# Shaping a minibinder against a RelE/ParE toxin

The surface this binder covered ran from a helical face, where hydrophobic side chains lay beside glutamates, across to exposed strands and the N-terminus. It belonged to a type II toxin-antitoxin system RelE/ParE family toxin from Ignavibacteria.

Target: MPFVVLIPKKVEKQIAALPVEVIERVLLLLGGLTNNPFPQNSKKLKNRNGYRLRIGEYRIIYEINENERSIIVLRVAHRKEVYKK

Starting binder: SDEELIEEYEREVDKLMKKNKKNKRARRFYKMFNEFVKDASSRLKRVKKLLKRSSSNSSSLERMISLILEAMRYEASLFLIALKKIDKEQ

Structure prediction before any mutation:
Amino acid sequence: MPFVVLIPKKVEKQIAALPVEVIERVLLLLGGLTNNPFPQNSKKLKNRNGYRLRIGEYRIIYEINENERSIIVLRVAHRKEVYKK
Amino acid sequence: SDEELIEEYEREVDKLMKKNKKNKRARRFYKMFNEFVKDASSRLKRVKKLLKRSSSNSSSLERMISLILEAMRYEASLFLIALKKIDKEQ
């Protein structure tokens, strides 16, 4: 059964602030997660739960709830912002 | 309700698409939006059908329906935001 991708309001605002061409890429990748939560360009995060996807200079941070069959997007940010505390 | 919001967003998307029908990026967003709605609606129908046939797992199936509707609302909002950005650029 496919996964449901959830985008909290805070993350919706993060995506909305991106250039429209980046929004397009983000929406394509998030759509792909419904059938494959572990695409080849996804990596498990070191020292925390979750995964990251790359889109050019941007990163998508997400977690997977296997039991619920849901994915929650935690952050969409420029790679320079992802490394700040 | 989530269904009412989704219908409102669909109407707004269609309106913006009419104004921007020659814009290639707008057409791509509209195609993606329609594919998303079709896929989500199909999944929703399947889960509702399973709920009717199963007396066990009914609470988890009801939760899945709620999650699908919530996801549809969020995605519709983002597609609308993207189309509004394209409309402003003209």

The 90-residue binder met the toxin with its second and third helices. Every structure and binding outcome here was computed, not measured. Each round was compared with the best design so far, which we'll call the reference.

## R to A at position 28

We began in the binder's second helix, where R28 formed a salt bridge with target E24. Replacing it with alanine left a weaker predicted binder. Alanine hardly reached E24, so the lost charge pair was the likely cost.

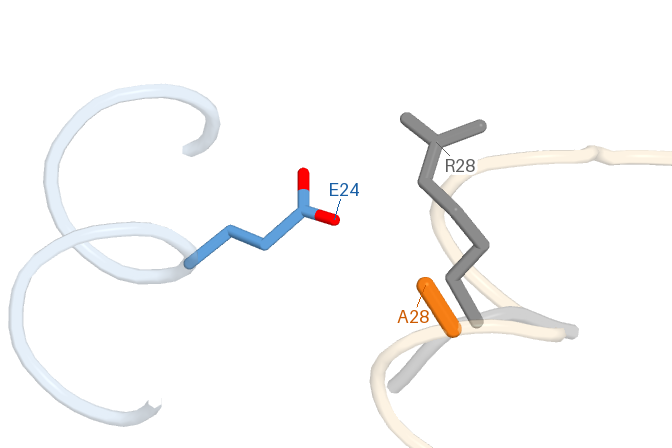
R to A at position 28 beside target E24, with the old side chain gray, the new one orange and target residues blue. The close-ups each come from a single predicted structure, whose polar contacts are dashed; the description keeps to bonds found in a majority of the models.

## L to Y at position 67, S to H at position 77, L to K at position 78

In the third helix, L67 touched target L6, S77 hydrogen-bonded to E12, and L78 nestled among I7, E12, I15 and L27. In predicted binding against the reference, the advantage went heavily to the reference. The variant could not be placed reliably. Burying lysine was a plausible problem, though no replacement was isolated.

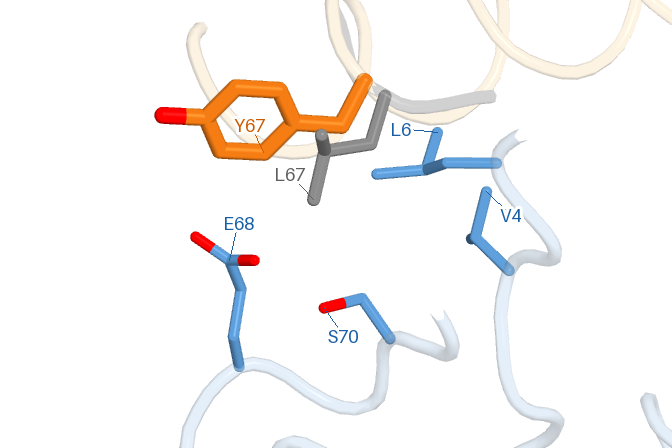
L to Y at position 67, laid onto the earlier pose, near target V4, L6, E68 and S70.

## F to Y at position 29, A to V at position 71, E to A at position 75

Binder F29 lay against target V20, I23, E24 and L27, while A71 skimmed V4 to L6 and E75 touched I7. Following these replacements, the binder was expected to hold far less tightly. Its placement was uncertain, and any of the three could have been responsible.

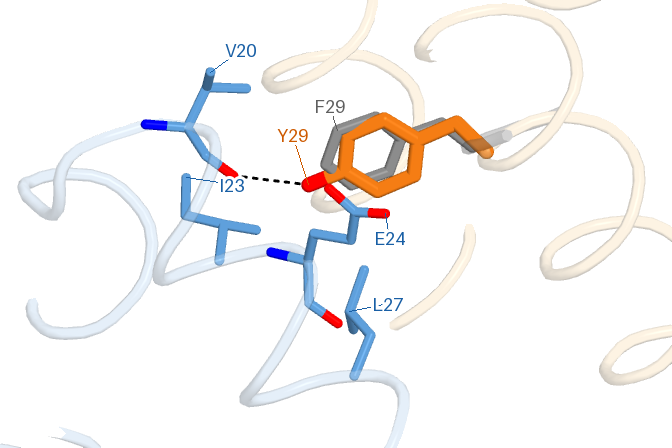
F to Y at position 29 among target V20, I23, E24 and L27.

## R to S at position 25, R to K at position 46, L to E at position 78

Binder R25 touched target V20 and E21 and paired with E24, R46 grazed P2, and L78 filled its largely hydrophobic site. These replacements left a much weaker predicted binder, with no dependable docking. A lost salt bridge and a buried charge were both suspects.

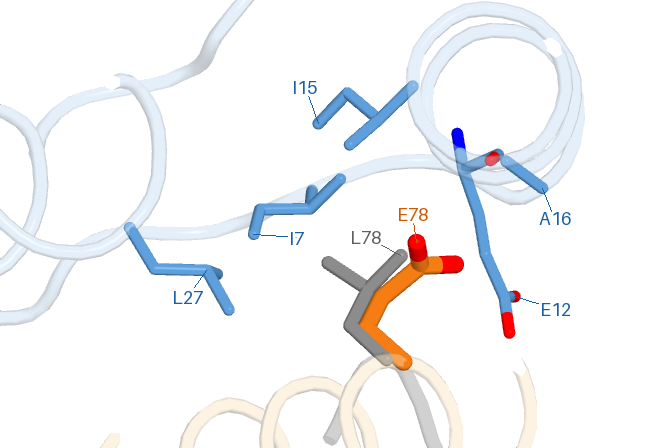
L to E at position 78, laid onto the earlier pose, among target I7, E12, I15, A16 and L27.

## F to K at position 29

Now the binder's ring over target V20, I23, E24 and L27 was replaced alone. Against the reference, the prediction strongly favored the reference. No trustworthy arrangement emerged. Despite nearby E24, this patch was probably too oily for lysine.

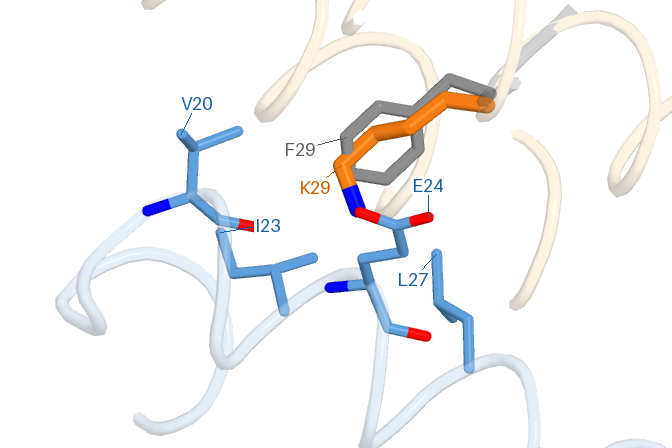
F to K at position 29, laid onto the earlier pose, among target V20, I23, E24 and L27.

## F to S at position 29

Next, the same ring gave way to serine. Following this replacement, modelled binding was far looser. Serine only brushed target E24, probably leaving the hydrophobic patch uncovered, and a new salt bridge from binder R25 to target E21 did not compensate.

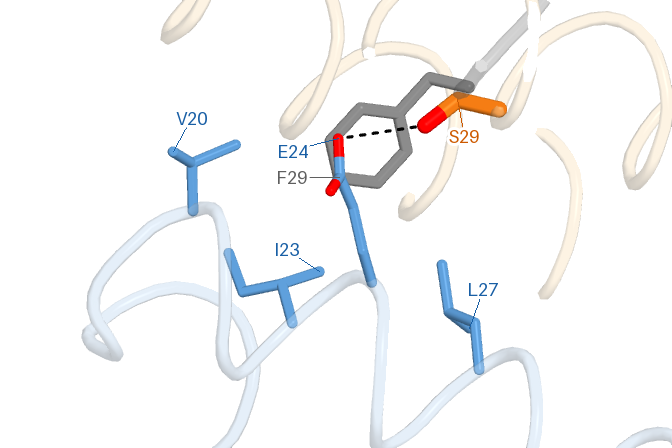
F to S at position 29 among target V20, I23, E24 and L27.

## R to H at position 43

Binder R43, in the second helix, touched target P2 and hydrogen-bonded to the F3 backbone. Histidine left a stronger predicted binder and entered the reference. It gave up that bond but rested against M1 and P2, suggesting that a compact ring suited the target's N-terminus.

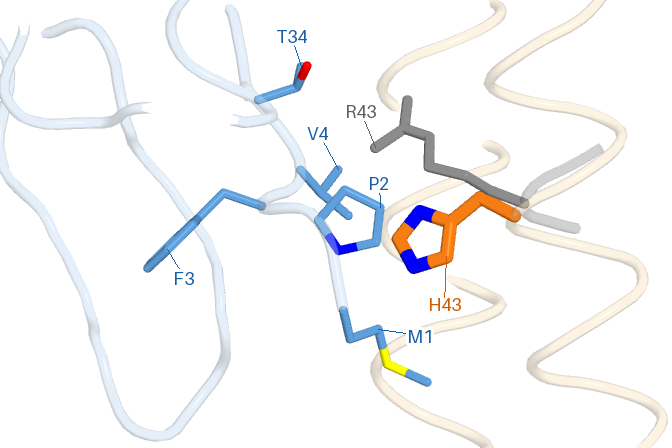
R to H at position 43 near target M1, P2, F3, V4 and T34.

## F to D at position 79

In the third helix, binder F79 leaned on target L27. For aspartate versus the reference, the computed advantage lay firmly with the reference. The complex was poorly defined, probably because a carboxylate shed water at great cost beside leucine.

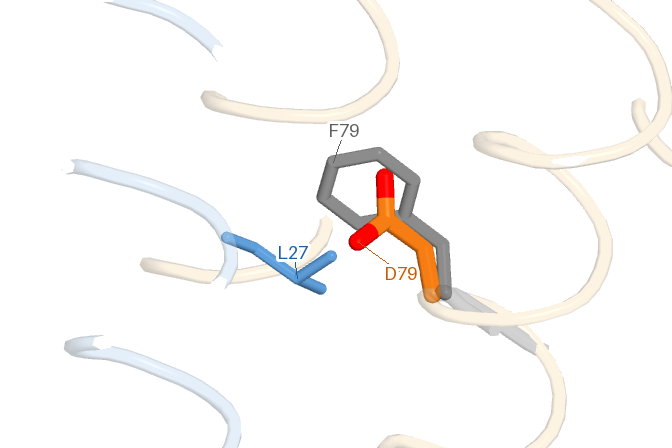
F to D at position 79, laid onto the earlier pose, beside target L27.

## I to Y at position 68, S to R at position 77, I to W at position 81

Binder I68 grazed target V4, S77 hydrogen-bonded to E12, and I81 touched A16. Following these replacements, predicted binding fell sharply. Tyrosine reached V4, tryptophan stayed on A16, and arginine paired with E12 but approached positive K9. Repulsion or added bulk might have explained the loss.

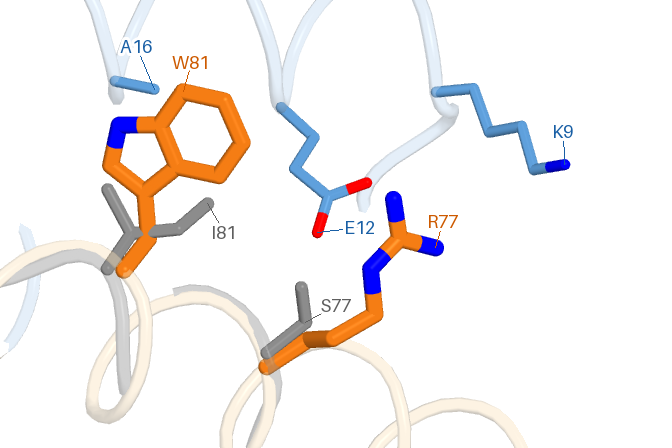
I to W at position 81 and S to R at position 77 near target K9, E12 and A16.

## R to K at position 63

Binder R63, in the third helix, formed a salt bridge with target E68. Lysine left an about equally good predicted binder and was not adopted. The bridge survived, so either positive side chain apparently served.

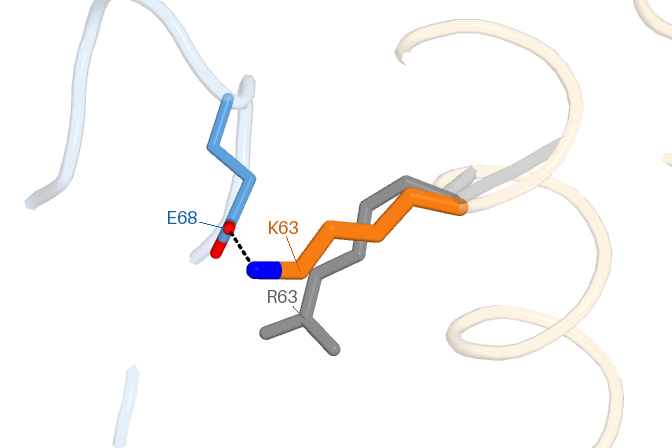
R to K at position 63 beside target E68.

## L to N at position 67

Binder L67 now touched target V4, L6 and E68. Asparagine versus the reference was a predicted tie, so leucine stayed. Asparagine kept only L6, while binder M64 reached target M1. Leucine's wider contacts seemed dispensable.

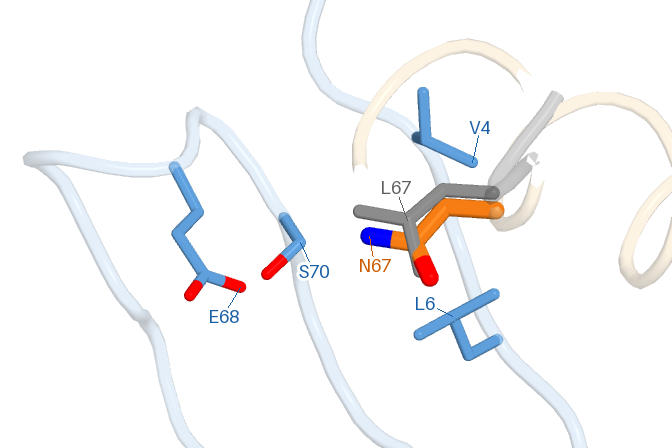
L to N at position 67 near target V4, L6, E68 and S70.

## M to L at position 64

Nearby, binder M64 rested on target V4. With leucine, the binder was expected to hold about as tightly, and methionine remained. Leucine only skimmed M1, V4 and E68, suggesting that close contact here mattered little.

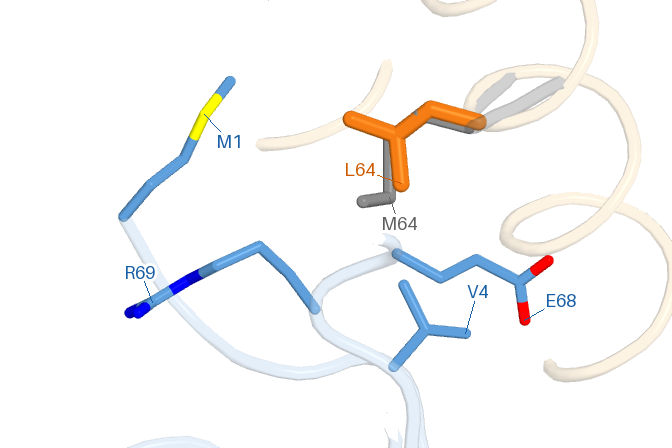
M to L at position 64 near target M1, V4, E68 and R69.

## K to L at position 85

Late in the third helix, binder K85 touched target I23 and hydrogen-bonded to the backbone of A16 and L18. Leucine left a weaker predicted binder. It scarcely reached I23 and could not donate to those backbone carbonyls, the likely reason.

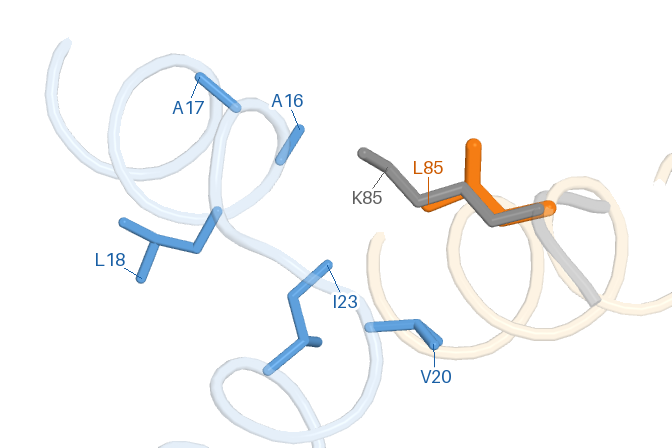
K to L at position 85 near target A16, A17, L18, V20 and I23.

## Y to K at position 74

Binder Y74, midway along that helix, lay against target I7 and K9. For lysine versus the reference, the predicted advantage went to the variant, which became the reference. Lysine hydrogen-bonded to the I7 backbone, which may have been worth more than the ring's packing.

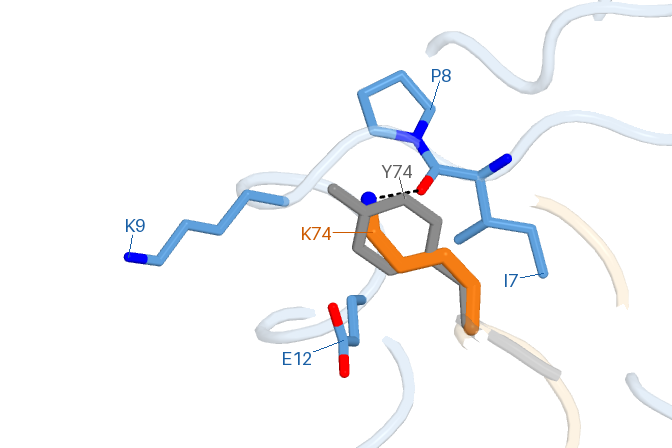
Y to K at position 74 near target I7, P8, K9 and E12.

## I to V at position 81

Binder I81 sat against target A16. Following its replacement with valine, computed binding was about unchanged, and isoleucine stayed. Valine still reached A16, so the extra carbon seemed unnecessary.

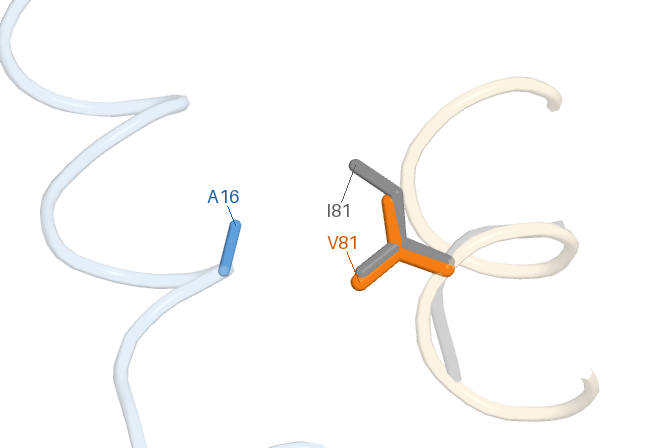
I to V at position 81 beside target A16.

## F to L at position 29, A to S at position 71, I to V at position 81

Binder F29 covered target V20, I23, E24 and L27, A71 grazed V4 and V5, and I81 touched A16. These replacements left a stronger predicted binder, and all three were carried forward. Leucine kept only E24, serine hydrogen-bonded to the V5 backbone, and valine kept A16. Binder K74 also reached target E12.

Valine alone had tied, which pointed toward the other two replacements without separating them. The new hydrogen bond may have helped. Leucine's reduced contacts did not explain a gain, though it preserved the hydrophobic character that lysine and serine had lacked at position 29.

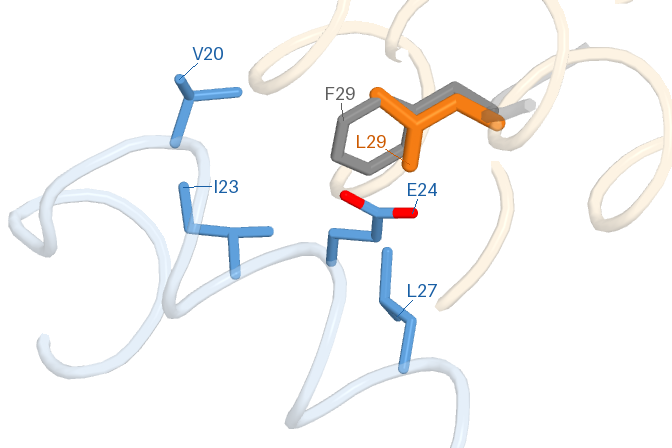
F to L at position 29 among target V20, I23, E24 and L27.

## V to I at position 47

In the second helix, binder V47 just brushed target M1. Isoleucine versus the reference was a predicted tie, and valine remained. Isoleucine met M1 more fully, but that peripheral contact apparently added little.

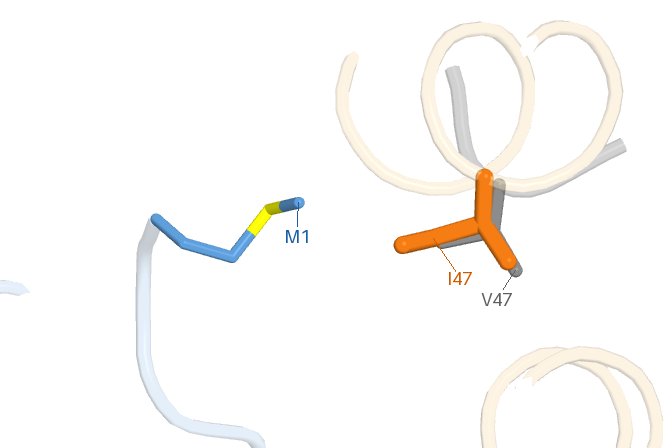
V to I at position 47 beside target M1.

## V to I at position 81

Binder V81 touched target A16. With isoleucine restored, the binder was expected to hold about as tightly, so valine stayed. The A16 contact persisted, again suggesting that either residue fitted.

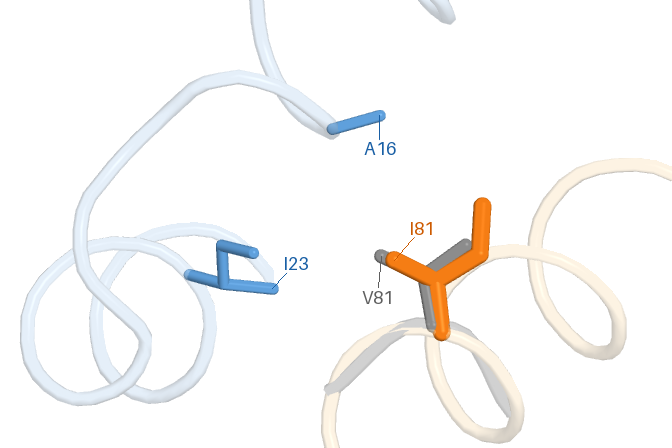
V to I at position 81 near target A16 and I23.

## What this target wanted

The best design carried L29, H43, S71, K74 and V81. It had a confidently modelled interface and far better predicted binding than the start.

Final binder: SDEELIEEYEREVDKLMKKNKKNKRARRLYKMFNEFVKDASSHLKRVKKLLKRSSSNSSSLERMISLILESMRKEASLFLVALKKIDKEQ

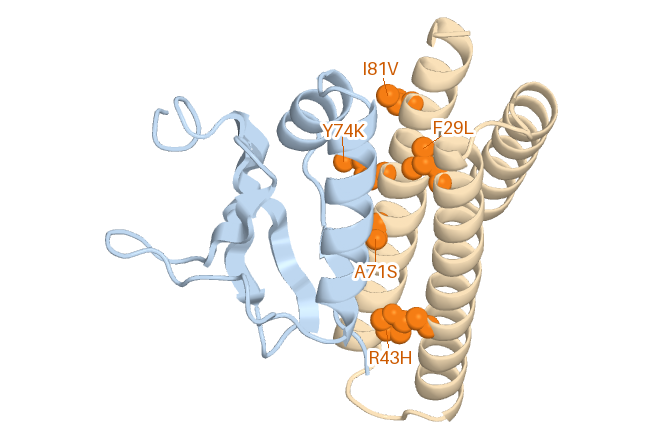
The final complex, with the target pale blue, the binder pale orange and side chains differing from the start as orange spheres.

The predictions favored hydrophobic binder residues against the target's helical face: leucine or phenylalanine at 29, phenylalanine at 79 against L27, and probably leucine at 78, which was never replaced alone. Around that core, they favored positive side chains near target glutamates, with R28 and perhaps R25 facing E24, and arginine or lysine at 63 facing E68.

Hydrogen-bond donors suited the target's exposed backbone, through binder K74, K85 and possibly S71. Histidine at 43 suited the N-terminus, while binder positions 47, 64, 67 and 81 tolerated modest changes.

The predictions argued against lysine or serine at 29, aspartate at 79, and stripping the charged side chains from 28 or 85. On evidence from combined replacements only, they also discouraged charge at 78 and bulky, basic residues at 77, near target K9.